Mutating a nanobody against an HTH iclR-type domain-containing protein

The starting design was a 119-residue nanobody modelled against an HTH iclR-type domain-containing protein from candidate division MSBL1.

Target sequence, possibly one domain of the protein: MDKVIDEVLGPLADDYSIRILAATRDDGKTVRKLSRELDIPIATCYRRVKELVDANLLEVVDKKLTQEGKRATVLRTNVSFLQVSFEFEDRELKISIEPSEE

Starting nanobody: QVQLQESGGGLVQSGGSLRLSCAASRNSIRLNEMGWYRQAPGNQRELVASITLGGSTKYVDSVKGRFTISRDIAENTVYLQMNSLNPEDTAVYYCKGVYSYGFITIIYWGKGTQVTVSS

In silico complex, binder last:
């Protein structure tokens, strides 16, 4: 699979990744908050977040100080709209991507 | 994923000129087509101009002779030279990029840049 295509379709086929993207559309969230809210094991959540950041579908928008004095990254999706359609008659898969507002 | 960044918008008097630029974040990825769309309040987003890798261009009738689309393929950047602007050209201008691989097409949109033409 082409790398550019895989970076979009891969996350769409993964339940955890879709839920992370949806949960970070309006507000940025830390990995720990995402893990808790979405009931995703913390190690898995970190891995999915890293994959989404590498694919440029999720971005770091802030860093917050934890109770332990460490900095936690705050993640927000950088897309506001993602549509996938398959036109059977035309045999075409179309993916439309719109950026998030600043 | 590819991100499109528009620049060059602003306020200009009727009869003036502006040049819009749109750069794609991953210049190693060849976009099969790039173009400009615009949307005024209350209207649908409409094609203004597009250009293919082969250099084929399209324009909406209302801008023919006034707007020129061009592309720097190496920099993955598209430009729109807008001359003889009038108030009806006022809109948010959006960059569009099209990536194709086999039967799969990805359409990328930019965040838009405001163009305002005062009378």
């Amino acid at each position: 699979m082409d790398k550019v295509i895989d970076e979009v379709l891969g996350p769409l086929a993964d339940d955890y990744s879709i839920r992370i993207l949806a949960a970070t559309r309006d507000d940025g969230k830390t990995v720990r908050k995402l893990s808790r809210e979405l009931d995703i094991p913390i190690a898995t959540c970190y891995r999915r977040v890293k994959e989404l950041v590498d694919a440029n579908l999720l971005e770091v928008v802030d860093k917050k100080l934890t109770q332990e004095g460490k900095r936690a990254t705050v993640l927000r999706t950088n897309v506001s709209f993602l549509q996938v359609s398959f036109e059977f008659e035309d045999r075409e898969l179309k993916i439309s991507i719109e950026p998030s507002e600043e | 994923q590819v991100q499109l960044q528009e620049s060059g918008g602003g306020l200009v008097q009727s009869g003036g000129s502006l040049r819009l630029s749109c750069a794609a974040s991953r210049n190693s990825i060849r976009l099969n087509e790039m173009g400009w769309y615009r949307q005024a309040p209350g209207n649908q987003r409409e094609l203004v101009a597009s250009i293919t890798l082969g250099g084929s261009t399209k324009y909406v009738d209302s801008v023919k002779g006034r707007f020129t689309i061009s592309r720097d393929i190496a920099e993955n950047t598209v430009y729109l030279q807008m001359n003889s602007l009038n108030p009806e050209d006022t809109a948010v201008y959006y960059c569009k990029g099209v990536y194709s691989y086999g039967f799969i097409t990805i359409i990328y949109w930019g965040k838009g840049t405001q163009v305002t033409v005062s009378s």

Numbering runs sequentially along each chain, and residues are the nanobody's unless marked as the target's. All structures were computed, and the binding changes reflect a model's assessment of each interface, not measurements.

CDR3 lay alongside a target strand, pairing backbone to backbone with target Leu93, Ile95 and Ile97. Ile106 bridged that strand and the target's first helix, while Tyr99 hydrogen-bonded to target Asp2 and covered target Val4 and Ile5. In CDR1, Arg26 formed a salt bridge with target Glu7. Each trial mutated the template, meaning the best design so far.

In trial 1, when I106V/Y108A was applied, predicted binding went down. Ile106 had touched target Ile5, Ile95 and Ile97, but the shorter valine reached only Ile95. Ala108 scarcely met target Ile97, where the tyrosine had rested. Thinner hydrophobic packing was the likely cost.

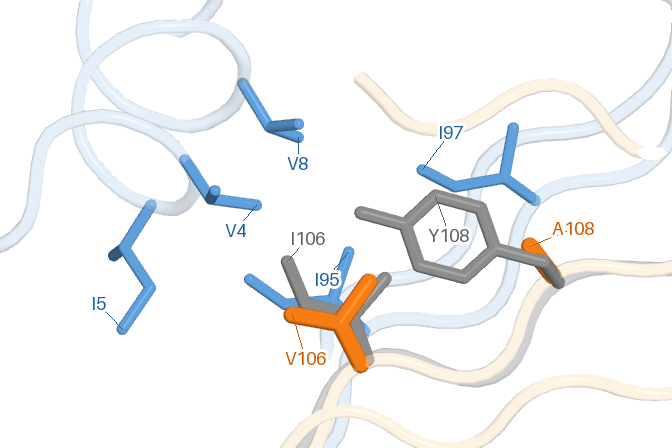
I106V/Y108A beside target Val4, Ile5, Val8, Ile95 and Ile97, with old side chains gray, new ones orange and target residues blue. Here and below, any dashes link polar atoms that lie close in one sampled model; the description keeps to bonds found in a majority of the models.

Modelling of F103V/I106V in trial 2 placed it below the template. Val103 kept the backbone pairing but lost the ring's packing against target Phe86 and Leu93, and Val106 fell short of target Ile5. Either loss could have mattered.

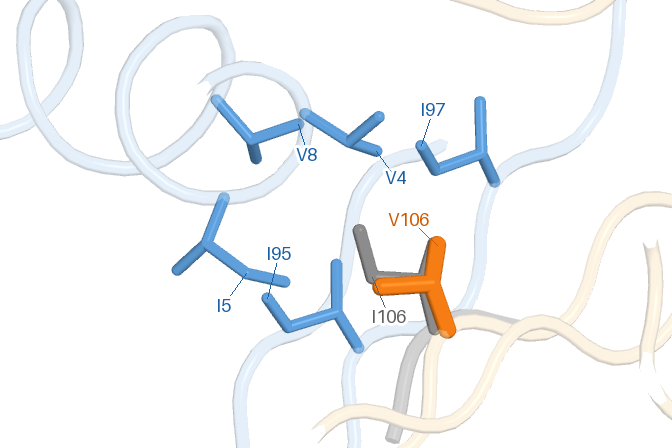
I106V among target Ile5, Ile95 and Ile97.

Trial 3 concerned T105S/Y108T: predicted binding improved. Ser105 kept the strand pairing but dropped threonine's hydrogen bond to target Glu92, and Thr108 only grazed target Ile97. These losses did not explain the gain, although Ile106 now also reached target Val4 and Val8, suggesting a closer fit against the helix. This variant became the template.

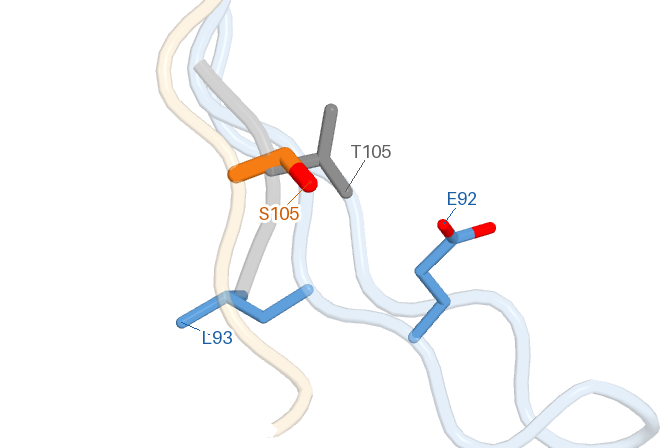
T105S beside target Glu92 and Leu93.

With Y99K/I106F/I107L applied in trial 4, expected binding fell sharply. The model could not place the nanobody reliably, so the new contacts were unknown. Lysine removed the ring covering target Val4 and Ile5, phenylalanine may have crowded the space between helix and strand, and leucine favors strands less than isoleucine does.

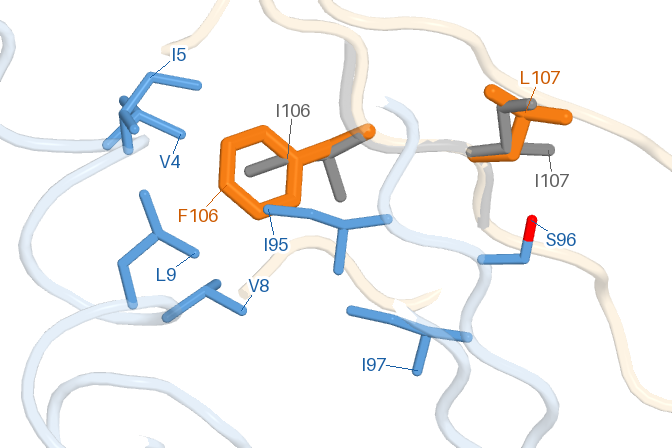
I106F/I107L laid onto the earlier design's pose, near target Val4, Ile5, Val8, Ile95 and Ile97.

The prediction for Y99F/I106T in trial 5 put it far below the template. Again no dependable pose emerged. Phenylalanine lacks the hydroxyl with which tyrosine could bond to target Asp2, and threonine brought a polar group to a hydrophobic site, so both were plausible causes.

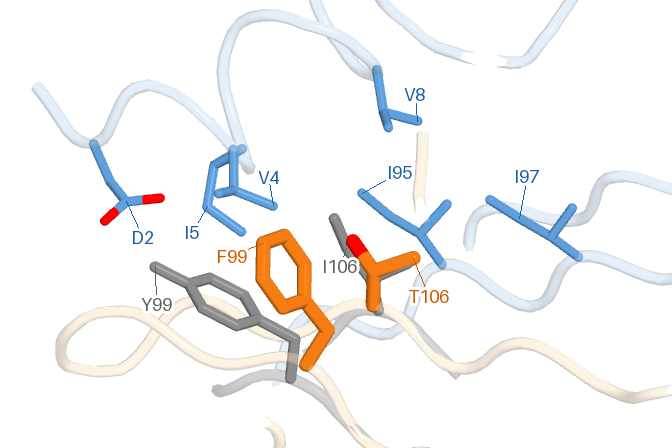
Y99F/I106T laid onto the earlier design's pose, near target Asp2, Val4, Ile5 and Ile95.

Trial 6 examined Y101L/S105H: computed binding held about steady. Leu101 touched target Asp2 and Ile5 as tyrosine had, suggesting that a ring was dispensable there. His105 added packing against target Glu92 and Lys94, but the pair brought no net benefit and was not kept.

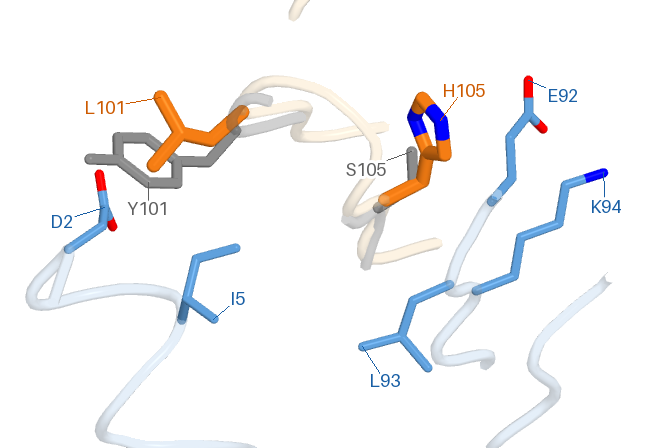
Y101L/S105H with target Asp2, Ile5, Glu92 and Lys94.

When F103K/I107H was introduced in trial 7, predicted binding went up. Phe103 had leaned on target Phe86, Arg91 and Leu93, whereas lysine hydrogen-bonded to the backbone of target Asp90 and lay against target Glu92. His107 added contact with target Lys94, and both positions kept their backbone pairing. Polar side chains may have suited this charged stretch, even though the nanobody's Lys96 now sat near the like charge of target Lys94. Both mutations were carried forward.

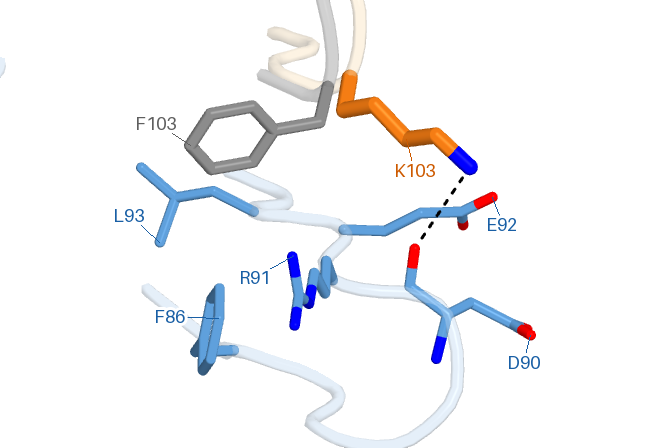
F103K with target Phe86, Asp90, Arg91, Glu92 and Leu93.

Modelling of T57I/I104T in trial 8 left it about level with the template. Position 57, in CDR2, had no lasting target contact either way, and Thr104 retained isoleucine's contacts with target Ile5 and Leu93, perhaps through its similar branched shape. Lys103 slipped off target Glu92, and Ile106 off target Val8. The template was unchanged.

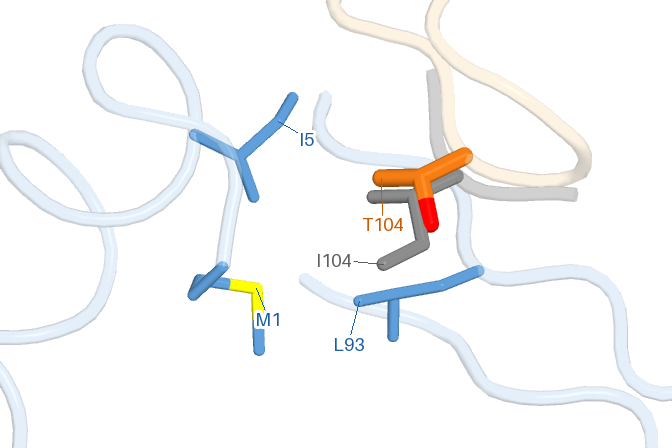
I104T beside target Met1, Ile5 and Leu93.

Trial 9 tested S105A/I106L: predicted binding worsened. Ala105 preserved the backbone pairing, while Leu106 held target Ile95 and Ile97 but lost target Val4, Ile5 and Val8. The broken link to the helix may have been responsible, as may alanine's weak preference for strands.

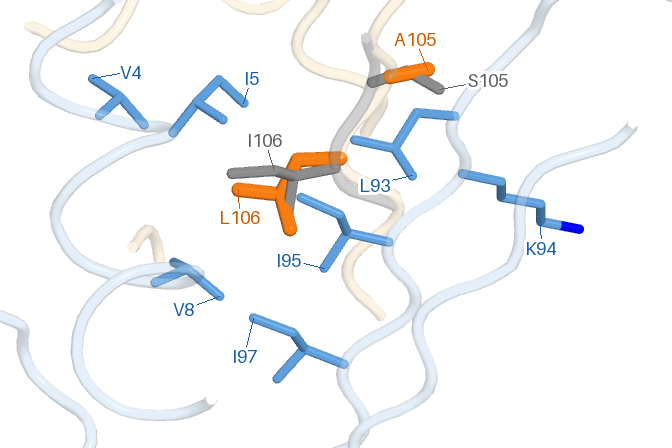
S105A/I106L with target Val4, Ile5, Val8, Leu93, Ile95 and Ile97.

Once I29V/I104M/H107W was applied in trial 10, expected binding dropped steeply. In the template, Ile29 met target Val4, Ile104 met target Ile5 and Leu93, and His107 met target Lys94. The variant's placement was too uncertain to show whether trimming the first or enlarging the others did the harm.

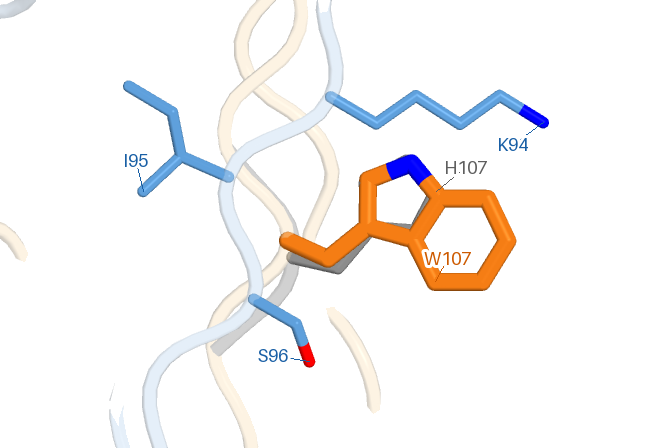
H107W near target Lys94, Ile95 and Ser96.

The computed result for R26D/I106L in trial 11 roughly matched the template. Asp26 gave up the salt bridge to target Glu7, and Leu106 again lost the helix. In possible compensation, Gln3 gained a hydrogen bond to target Asn56, and Lys96 no longer sat close to target Lys94. Neither mutation was retained.

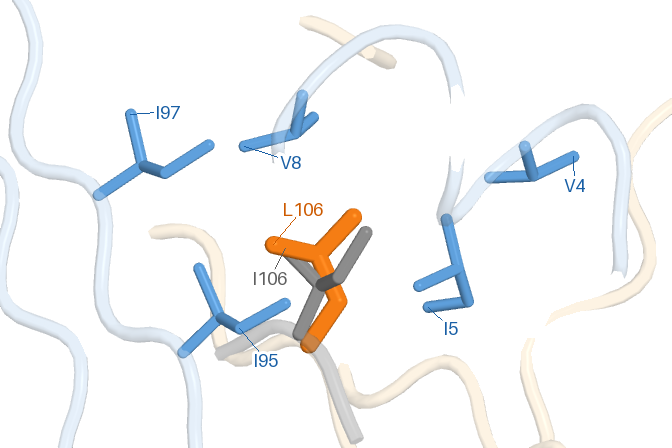
I106L among target Val4, Ile5, Val8, Ile95 and Ile97.

Trial 12 concerned T57I/I104T/T108Y: predicted binding improved. Ile57 still made no steady contact, and Thr104 still touched target Ile5 and Leu93. Since those mutations together had been neutral in trial 8, the gain pointed to the restored Tyr108, which rested against target Ile97 where threonine had hardly reached. Gln1 also shifted, trading some contacts for hydrogen bonds to target Glu7 and the backbone of target Val4. All three mutations entered the template.

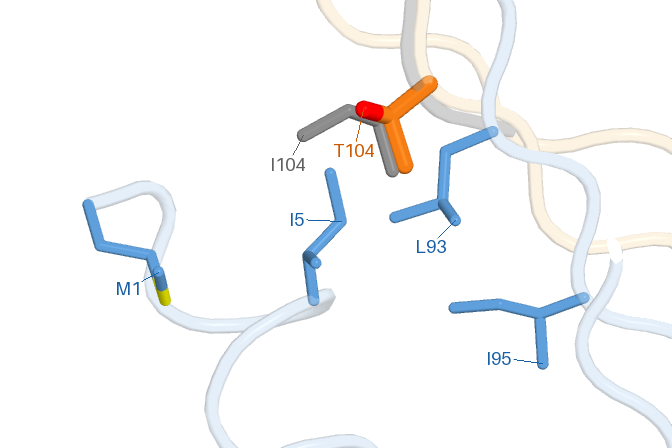
I104T with target Met1, Ile5, Leu93 and Ile95.

When Y101I/K103R/I106L was applied in trial 13, modelled binding declined. Ile101 lost target Ile5, and Arg103 kept the bond to target Asp90 but brought its charge close to target Arg91. Leu106 retained isoleucine's contacts and added target Val8, so lost packing at 101 or repulsion at 103 offered the readier explanation.

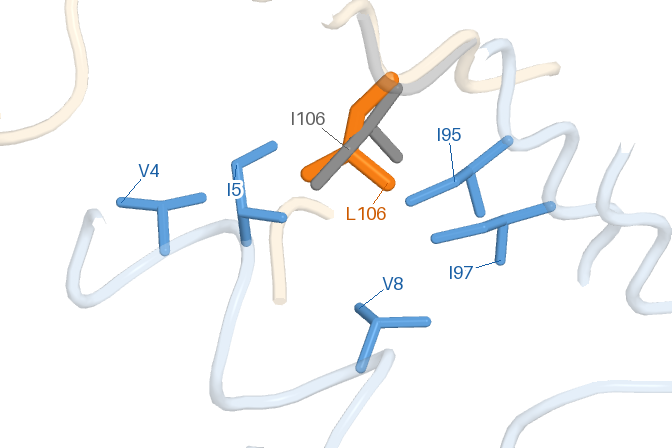
I106L beside target Val4, Ile5, Val8, Ile95 and Ile97.

Modelling of S105Q/H107I in trial 14 placed it below the template. The backbone pairing survived, but Gln105 added no contact and Ile107 lacked histidine's packing against target Lys94. This was consistent with a useful role for His107, without isolating it.

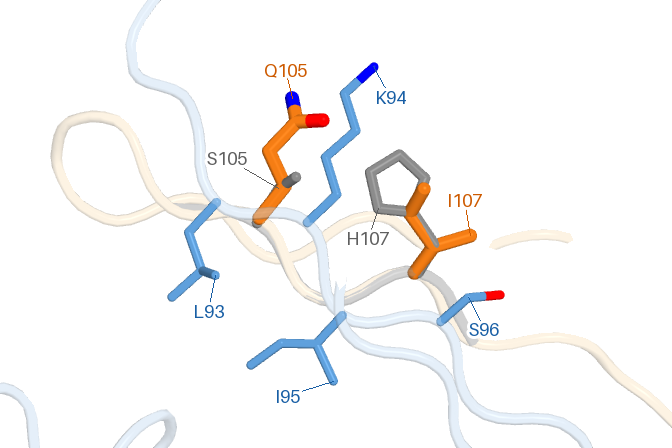
S105Q/H107I along target Leu93, Lys94, Ile95 and Ser96.

Trial 15 examined Y99W/T104I/Y108F: predicted binding worsened greatly. Trp99 still bonded to target Asp2 but lost target Val4, Ile104 touched only target Leu93, and Phe108 stayed on target Ile97. Gln1 also let go of target Val4, Glu7 and Val8. The losses clustered on the first helix, which the bulkier tryptophan may have fitted poorly.

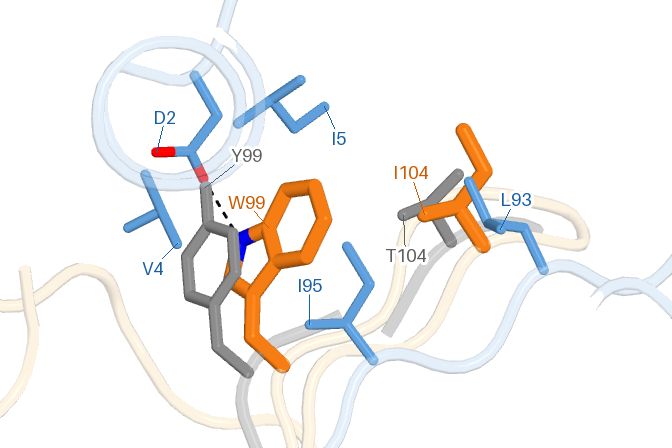
Y99W/T104I with target Asp2, Val4, Ile5 and Leu93.

With R26Q/I106F applied in trial 16, expected binding went far down. Gln26 lost the salt bridge to target Glu7, Phe106 gained target Val8 but left target Ile97, and Gln1 again released the first helix. Because trial 11 had tolerated losing the salt bridge, the large ring at 106 seemed the likelier cause.

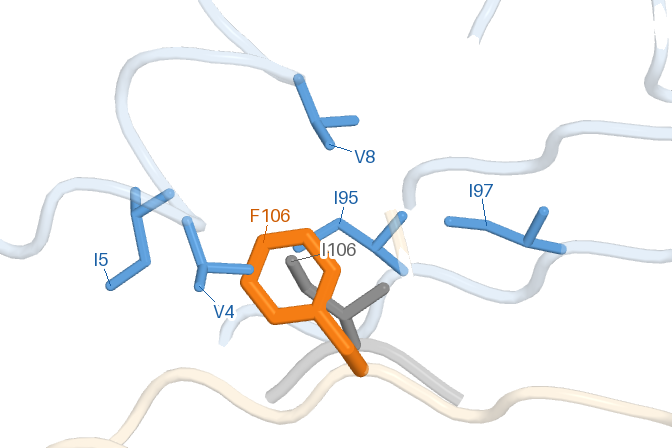
I106F among target Val4, Ile5, Val8, Ile95 and Ile97.

The best design came from trial 12 and differed from the start by T57I/F103K/I104T/T105S/I107H. It was predicted to bind far better than the starting nanobody, with a confidently modelled interface.

Final nanobody: QVQLQESGGGLVQSGGSLRLSCAASRNSIRLNEMGWYRQAPGNQRELVASITLGGSIKYVDSVKGRFTISRDIAENTVYLQMNSLNPEDTAVYYCKGVYSYGKTSIHYWGKGTQVTVSS

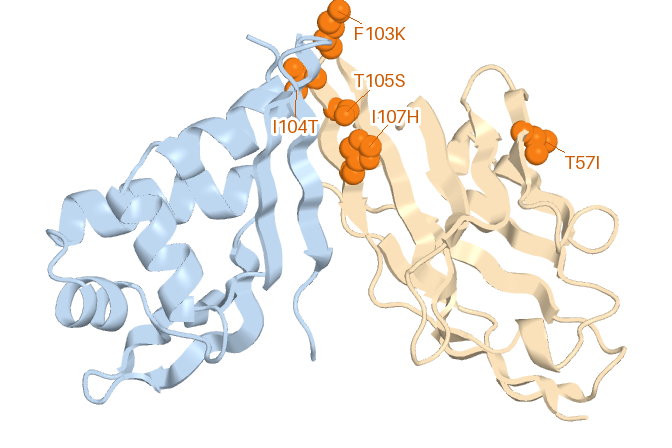
The final complex, with the target pale blue, the nanobody pale orange and side chains that differ from the start as orange spheres.

Overall, the predictions favored a CDR3 that paired its backbone with target Leu93, Ile95 and Ile97 while covering the neighboring helix. They favored isoleucine at 106 to span helix and strand, tyrosine at 99 to combine packing with a bond to target Asp2, and tyrosine at 108 against target Ile97. Side chains at 101 and 104 did best when they reached target Ile5. Toward the target's charged stretch from Asp90 to Lys94, the preferred set was polar: lysine at 103, a small serine at 105 and histidine at 107.

The predictions argued against replacing Tyr99, against smaller, polar or aromatic residues at 106, and possibly against arginine at 103 beside target Arg91. Variants with leucine at 106 at best broke even. Because every trial combined mutations, these preferences remained inferences, with Tyr108 the most directly supported.